The starting design is an antibody Fv that sits against two neighboring stretches of its target, a DUF2470 domain-containing protein from an unclassified Picosynechococcus. Nothing here was measured: all structures and outcomes are computed predictions.

Target sequence: MSEIITSAVSDRICNHMNKDHGDAVLLYAKHFGQCHRAEAAKMLSLDETGMALEVTDTTGTEAVRIPFPKTLANAKEAHTVLVEMMQAAQGNPT

Starting design: VH: QITLKESGPTLVKPTQTLTLTCTVSGFSLTKNAVHWIRQPPGKALEWLGVILYNDKKFYNAAFMSRLTITKDNSKNQVVLTMNNMDPVDTATYYCARISNEPFVLDYWGQGTLVTVSS VL: DIQMTQSPSSLSASVGDRVTITCKASQDIYKFLAWYQQKPGKAPKLLIYDASNRFTGVPDRFSGSGYGTDFTFTISSLQPEDIATYFCQQATKTPFTFGQGTKLEIK

Predicted starting complex, target first:
């Protein structure tokens, strides 16, 4: 069964997203965070209500909170929502 | 009083490495970013790169293979190093500070002309 | 890279004239456009940021407008000291890119 979102689950998801999906993390910042000038982003944490990003532009680095469209029940649901958010930000609405 | 001043050689031979120093006053490199921009004679400005307060850097991809920006916070210096200079790199080189509130290059150095020729 | 296309490349006008310069971005840069004045042998001087905001100490005759891809810079009543080259710069995405400039002369 899918795990609940503990700090350990959050760290695991963030490490995966930062290592393998850095472009998606930047896209979340630009599209949902309105960080139009963002040059880089890093996922710091997530919980059932959203994710915290570290966003860097040419003026500096700041923390930004991105809410999820719904409260998540588990890690599987986090994966689904993150994929859906990436697709929405890429201009592939359904 | 915020000032920036570029210093270094004004003549460089092809293939040599250019090193320019930007000396800043009136603000801290631990709180401010510094950009490097150049202007070939009679042409548009070209953005080269930036070094942030936390040493993170962004470079123009067109120069990335031969460009390095470093700094020494205690000496108030930002250093541009550009390898393998070519006559097309002849330009006036500027360092500039970015404002923290609006995203603008609000203070520029006077610039230094670097000529690359045999 | 975001290309900035500026028009016209040169302009001749009389003292007191209204002068208009345009700048077009190859993609959406939102409001993050600046206008600079550059006199020969000098560093650029910031006039307008975020498309429409005058920088500190800039006379009221200088203004800007636009959003997205199409931007306009205006001098409402040209003065003799306004002889210079004017150019735009996008500040949305690195590498930051500049228009090729408009050389303004008094006839």
């Amino acid at each position: 069964m899918s795990e609940i979102i503990t700090s350990a689950v959050s760290d695991r998801i963030c490490n995966h997203m930062n290592k393998d999906h850095g472009d998606a993390v930047l896209l979340y910042a630009k599209h949902f965070g309105q960080c139009h000038r963002a040059e880089a982003a890093k996922m710091l944490s997530l919980d059932e209500t959203g994710m915290a990003l570290e966003v860097t532009d040419t003026t500096g680095t700041e923390a930004v909170r991105i809410p999820f469209p719904k409260t998540l029940a588990n890690a599987k649901e986090a994966h689904t929502v993150l994929v859906e958010m990436m697709q929405a930000a890429q201009g592939n609405p359904t | 009083q915020i000032t920036l001043k570029e210093s270094g050689p004004t003549l460089v031979k092809p293939t040599q490495t250019l090193t320019l120093t930007c000396t800043v006053s009136g603000f801290s490199l631990t709180k401010n970013a510094v950009h490097w921009i150049r202007q070939p004679p009679g042409k548009a400005l070209e953005w080269l790169g930036v070094i942030l307060y936390n040493d993170k850097k962004f470079y123009n991809a067109a120069f990335m293979s031969r460009l390095t920006i470093t700094k020494d916070n205690s000496k108030n210096q930002v250093v541009l190093t550009m390898n393998n200079m070519d006559p097309v790199d002849t330009a006036t080189y500027y360092c500039a500070r970015i404002s923290n509130e609006p995203f603008v290059l609000d203070y520029w150095g006077q610039g230094t002309l670097v000529t690359v020729s045999s | 890279d975001i290309q900035m296309t500026q028009s016209p490349s040169s302009l001749s006008a009389s003292v007191g004239d209204r002068v208009t310069i345009t700048c077009k971005a190859s993609q959406d840069i939102y409001k993050f456009l600046a206008w600079y004045q550059q006199k020969p042998g000098k560093a650029p001087k910031l006039l307008i940021y975020d498309a429409s905001n005058r920088f500190t100490g800039v006379p009221d005759r200088f203004s800007g407008s636009g959003y997205g891809t199409d931007f306009t810079f205006t001098i409402s009543s040209l003065q003799p000291e306004d002889i210079a080259t004017y150019f735009c710069q996008q500040a949305t995405k690195t590498p930051f890119t500049f228009g090729q400039g408009t050389k303004l002369e008094i006839k």

Residues are numbered sequentially along each chain. Heavy-chain V50, L52 and F103 and light-chain F96 gather around T58, in a target loop, while heavy-chain I98 and F103 meet the adjacent T59. Heavy-chain Y53 lies against target G60 and hydrogen-bonds to the backbone of T61.

Along the other stretch, light-chain Y30 and F32 cover target H36, and light-chain F32 and heavy-chain F103 contact target R37. Light-chain T94 hydrogen-bonds to target E39 through both backbone and side chain, and heavy-chain F58 rests on target E39 and T56. Each variant is built on and compared with the template, meaning the best design so far.

The first variant, heavy-chain L52H, is predicted to bind more weakly. Leucine offers a nonpolar surface to target T58, which the more polar histidine may match poorly. The variant cannot be placed reliably on the target, so its new contacts are unknown.

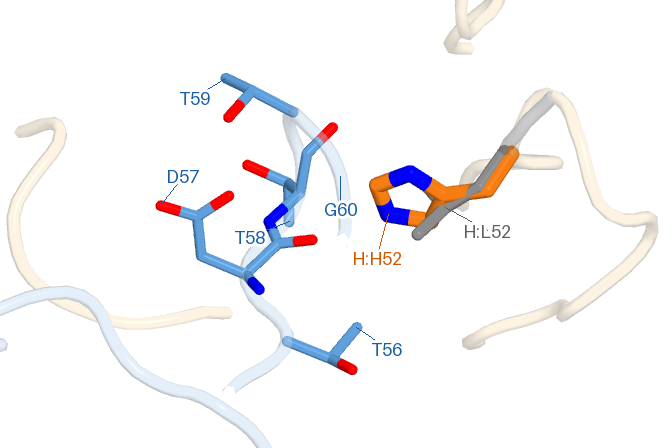
Heavy-chain L52H overlaid on the template's pose near target T58 and G60, with the old side chain gray, the new one orange and target residues blue. Only one of the repeated predictions is pictured each time, with dashes for its possible hydrogen bonds; the discussion ignores those that don't recur across predictions.

With heavy-chain L52F and light-chain T94L together, predicted affinity falls. No dependable pose emerges. Phenylalanine may crowd target T58, and leucine lacks the hydroxyl that threonine offers target E39, so either mutation could be responsible.

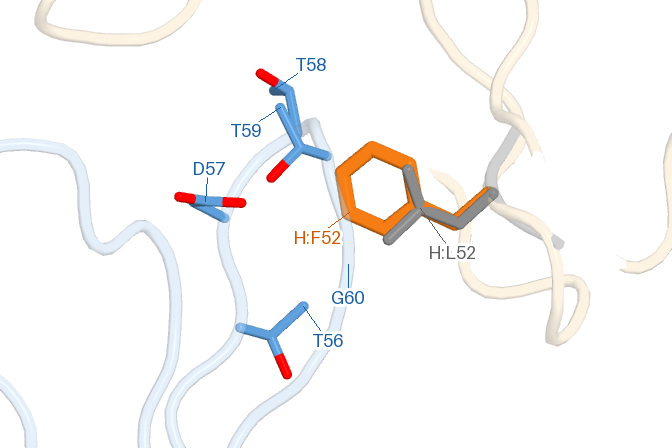
Heavy-chain L52F overlaid on the template's pose, beside target T56 through G60.

Pairing heavy-chain P102F with light-chain T94L is disfavored by the calculation. The proline has no steady target contact, though it may shape its loop, and the variant's placement is uncertain. Both variants containing T94L fare worse, which suggests, without isolating it, that the hydroxyl facing target E39 matters.

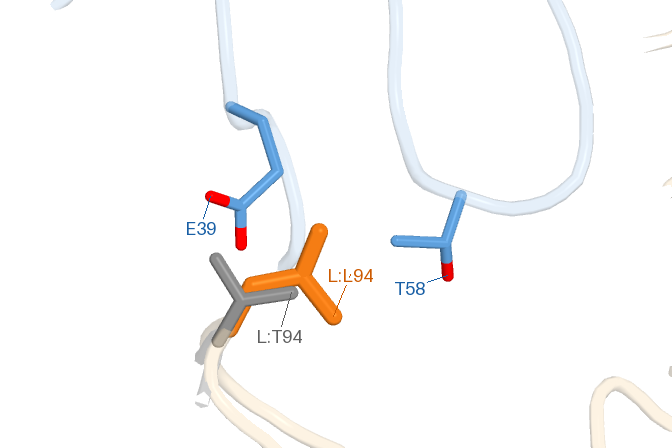
Light-chain T94L overlaid on the template's pose, with target E39 and T58.

Heavy-chain I98H reduces predicted binding. Isoleucine fits against target T59, and a flat, polar ring may be a poor substitute for its branched hydrocarbon, although there is no reliable pose to confirm this. The starting design remains the template.

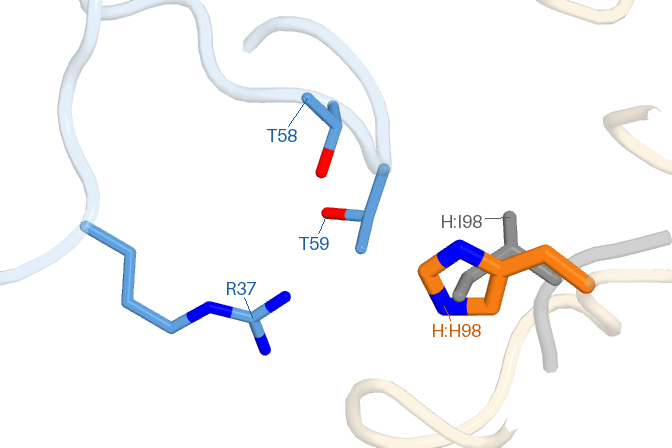
Heavy-chain I98H with target R37, T58 and T59.

When heavy-chain Y53P is combined with light-chain A91S, predicted affinity rises. Proline gives up tyrosine's contacts with target G60 and T61 and only grazes T59, while serine, like alanine, hardly reaches target R37. The gains appear elsewhere: heavy-chain H35 now meets target T58, and heavy-chain N100 rests against and hydrogen-bonds to target T59. The target loop may be settling differently into the site, though neither mutation can be credited alone. Both enter the template.

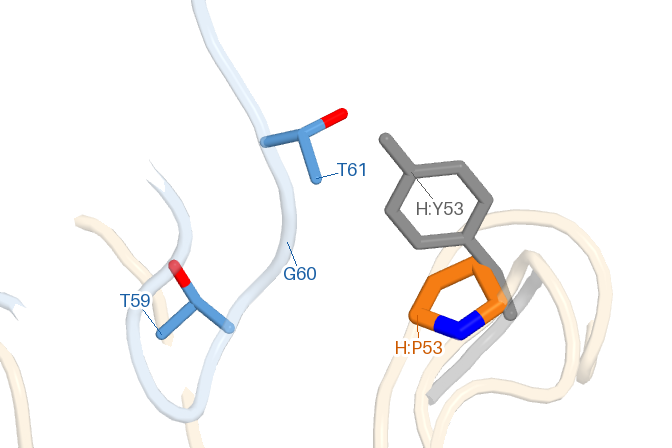
Heavy-chain Y53P with target T59, G60 and T61.

The variant carrying heavy-chain F103W and light-chain F32W is predicted to bind more weakly. Both tryptophans keep the earlier contacts, and heavy-chain W103 adds a hydrogen bond to target T58. Light-chain Y30 and S91 also gain bonds to target H36 and R37, respectively. However, heavy-chain H35 and V50 lose target T58, and heavy-chain N100 loses its bond to target T59. The larger rings may disturb the fit around this loop by more than the new bonds repay.

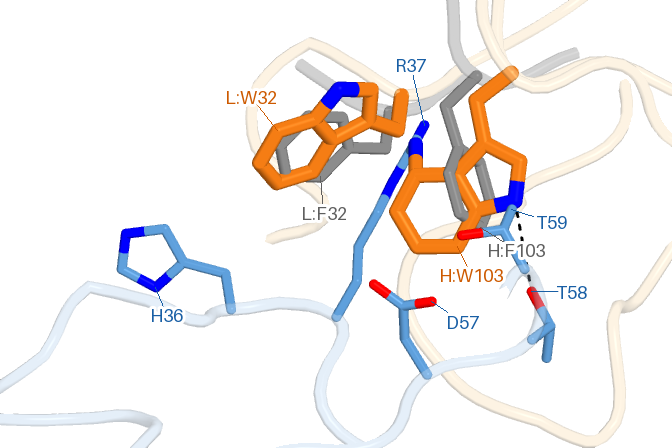
Heavy-chain F103W and light-chain F32W with target H36, R37 and D57 through T59.

Heavy-chain H35G with heavy-chain S99G makes predicted affinity fall sharply. In the template, histidine lies against target T58 and serine just brushes T59; the variant has no trustworthy pose. Glycine removes a side chain and frees the backbone, so lost packing and looser loops are both plausible causes.

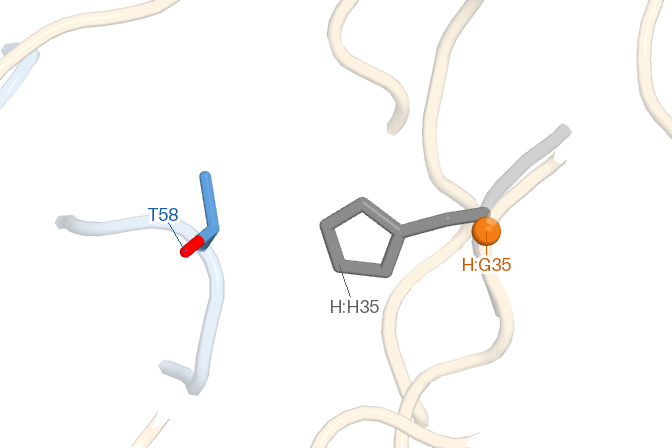
Heavy-chain H35G with target T58.

The combination of heavy-chain P53S and light-chain T92R is strongly disfavored by the calculation. The proline only skims target T59, as the threonine does target H36, R37 and E39, and the variant cannot be positioned with confidence, so contacts explain little. Serine may relax a loop that proline stiffens, or arginine may bring unwelcome bulk and positive charge near target R37.

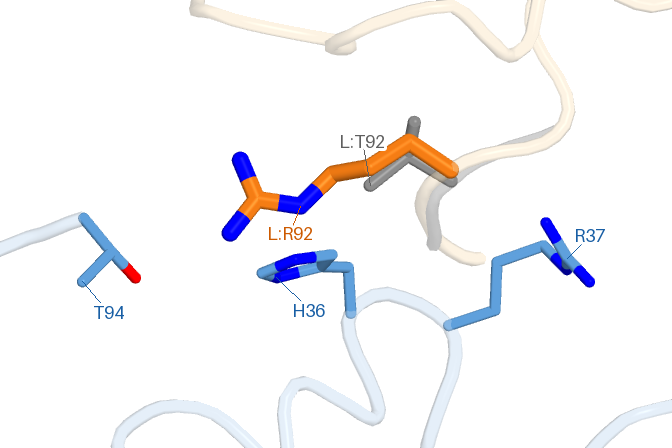
Light-chain T92R with the target's H36, R37 and T94.

Predicted binding is improved by heavy-chain A33S. Alanine makes only glancing contact with target T58 and T59, whereas serine hydrogen-bonds to the backbone of T58. A hydroxyl adds little volume and apparently reaches a polar partner without crowding. Light-chain F32 loses its contact with target H36 in this model, but the mutation is carried forward.

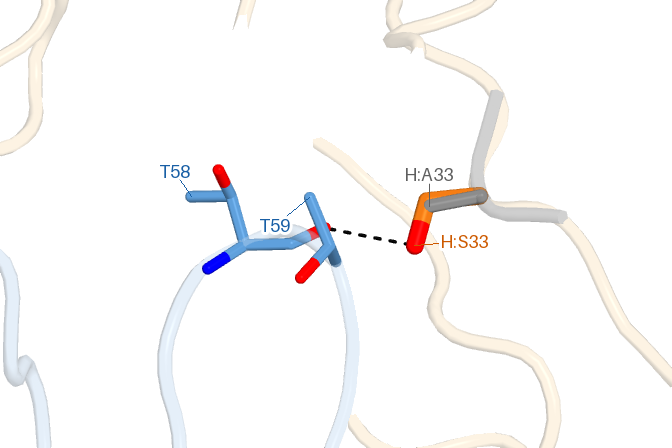
Heavy-chain A33S with target T58 and T59.

With heavy-chain N100R, predicted affinity increases. Asparagine in the current template offers target T59 only a hydrogen bond. Arginine also makes such a bond, lays its long side chain against T59 and forms a salt bridge with target E62. Its reach and charge may both help, and this variant becomes the template.

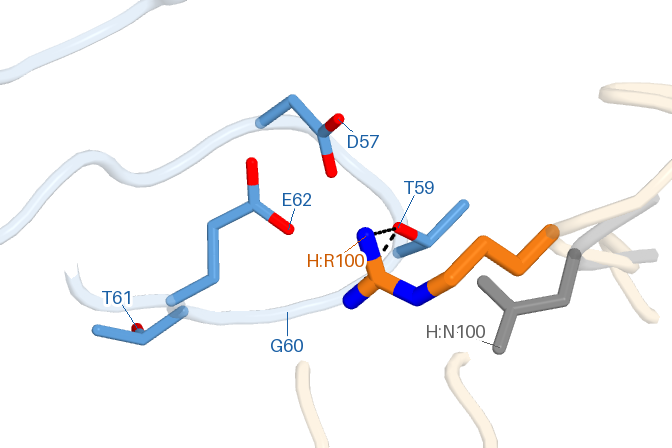
Heavy-chain N100R with target D57 and T59 through E62.

Light-chain S91Y and F96Y together leave predicted binding essentially unchanged. Light-chain position 91 still scarcely touches target R37 despite its larger side chain, while Y96 keeps the ring contact with target T58 and adds a hydrogen bond to it. That bond may be worth little here, or S91Y may offset it. Neither mutation is kept.

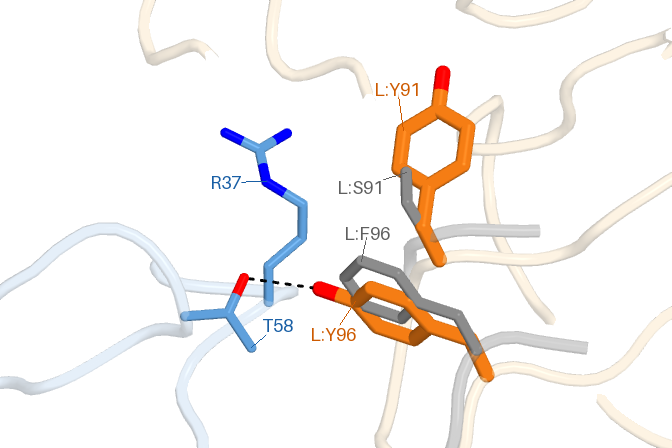
Light-chain F96Y and S91Y with target R37 and T58.

Heavy-chain I98T plus light-chain F32I decreases predicted affinity. The smaller threonine retains only a faint contact with target T58 and T59, and the new isoleucine reaches target H36 but not R37, both of which phenylalanine covers in the current template. Heavy-chain H35 and L52 also lose target T58 and G60, respectively, and heavy-chain R100 loses its bond to target T59. Shrinking these side chains seems to loosen the wider interface.

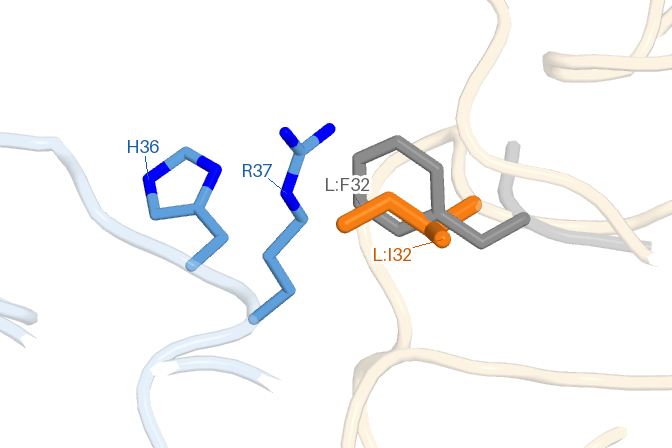
Light-chain F32I with target H36 and R37.

Heavy-chain R100L is predicted to bind more weakly than the template. Leucine still leans on target T59 but can form neither the hydrogen bond to it nor the salt bridge with target E62. Taken with the asparagine comparison, this suggests that the position is best served by packing and polar bonding together. Arginine stays.

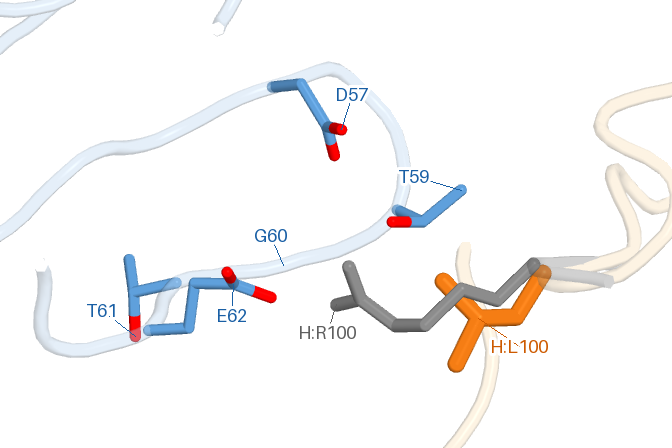
Heavy-chain R100L with target D57 and T59 through E62.

Light-chain Y30M combined with light-chain F96Y is favored by the calculation. Methionine takes over tyrosine's contact with target H36, and Y96 again adds a hydrogen bond to target T58, while heavy-chain R100 loses its salt bridge with target E62. Because F96Y brings no net gain alongside S91Y, the benefit here could come from the flexible methionine, the new bond or both. The template takes both mutations.

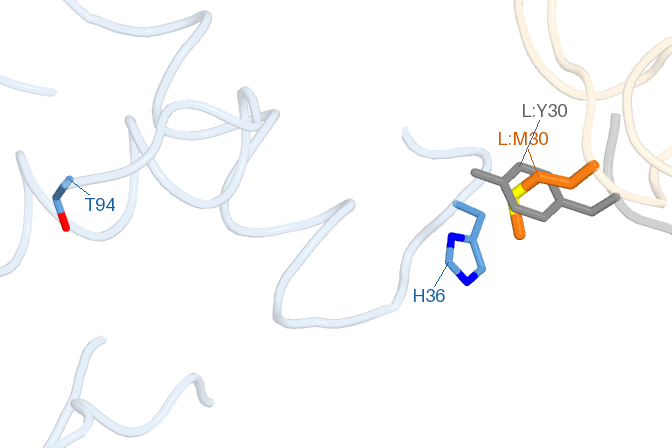
Light-chain Y30M with the target's H36 and T94.

With light-chain M30Y and Y96W, predicted binding is reduced. The restored tyrosine contacts target H36 as methionine does, and tryptophan stays against target T58 but loses the hydrogen bond. That loss, the bulkier ring or the removal of methionine could each contribute, and the template is retained.

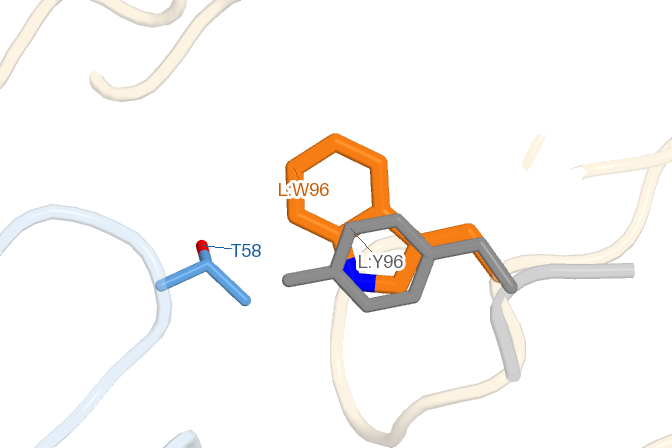
Light-chain Y96W with target T58.

Light-chain F32Y leaves predicted affinity about the same. Either ring covers target H36 and R37, and the added hydroxyl finds no bonding partner on the target. The salt bridge between heavy-chain R100 and target E62 returns without a clear benefit, suggesting that it is not decisive. The mutation is not adopted.

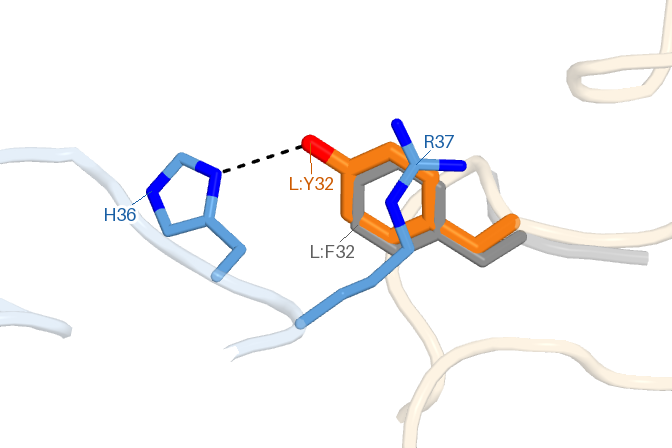
Light-chain F32Y with target H36 and R37.

The best design overall carries heavy-chain A33S, Y53P and N100R with light-chain Y30M, A91S and F96Y, and it is predicted to bind far more tightly than the starting design.

Final design: VH: QITLKESGPTLVKPTQTLTLTCTVSGFSLTKNSVHWIRQPPGKALEWLGVILPNDKKFYNAAFMSRLTITKDNSKNQVVLTMNNMDPVDTATYYCARISREPFVLDYWGQGTLVTVSS VL: DIQMTQSPSSLSASVGDRVTITCKASQDIMKFLAWYQQKPGKAPKLLIYDASNRFTGVPDRFSGSGYGTDFTFTISSLQPEDIATYFCQQSTKTPYTFGQGTKLEIK

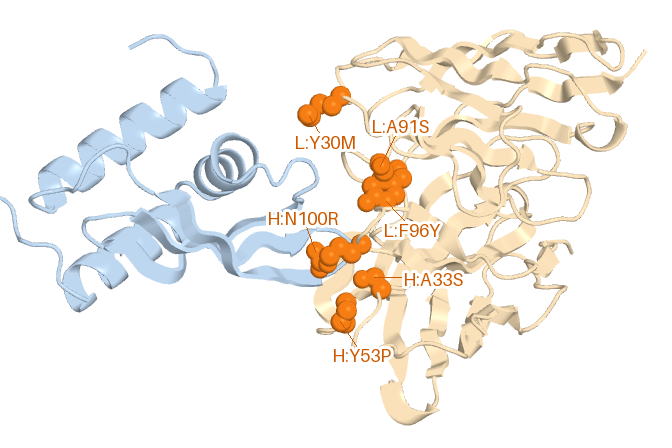
The final complex, with the target pale blue, the binder pale orange and side chains that differ from the start as orange spheres.

The predictions favor a binder that closely surrounds target T58 and T59, whose threonine side chains offer both methyl groups for packing and hydroxyls for bonding. Heavy-chain H35, V50, L52, I98 and F103 supply the packing, with aliphatic side chains preferred to histidine at 52 and 98. Hydrogen bonds come from a small serine at heavy-chain 33, a long arginine at heavy-chain 100 and a tyrosine at light-chain 96.

On the other stretch, the favored design covers target H36 and R37 with light-chain M30 and a phenylalanine or tyrosine at light-chain 32, and pairs target R37 with the acidic light-chain D50. Target E39 is held by the hydroxyl and backbone of light-chain T94 and the ring of heavy-chain F58.

Paired mutations, whose individual effects are less certain, argue against tryptophans in the aromatic positions tested, smaller side chains at heavy-chain 98 and light-chain 32, glycines at heavy-chain 35 and 99, serine in place of heavy-chain P53, arginine at light-chain 92 and leucine at light-chain 94. Added hydrogen bonds appear most useful when the packing around target T58 and T59 stays intact.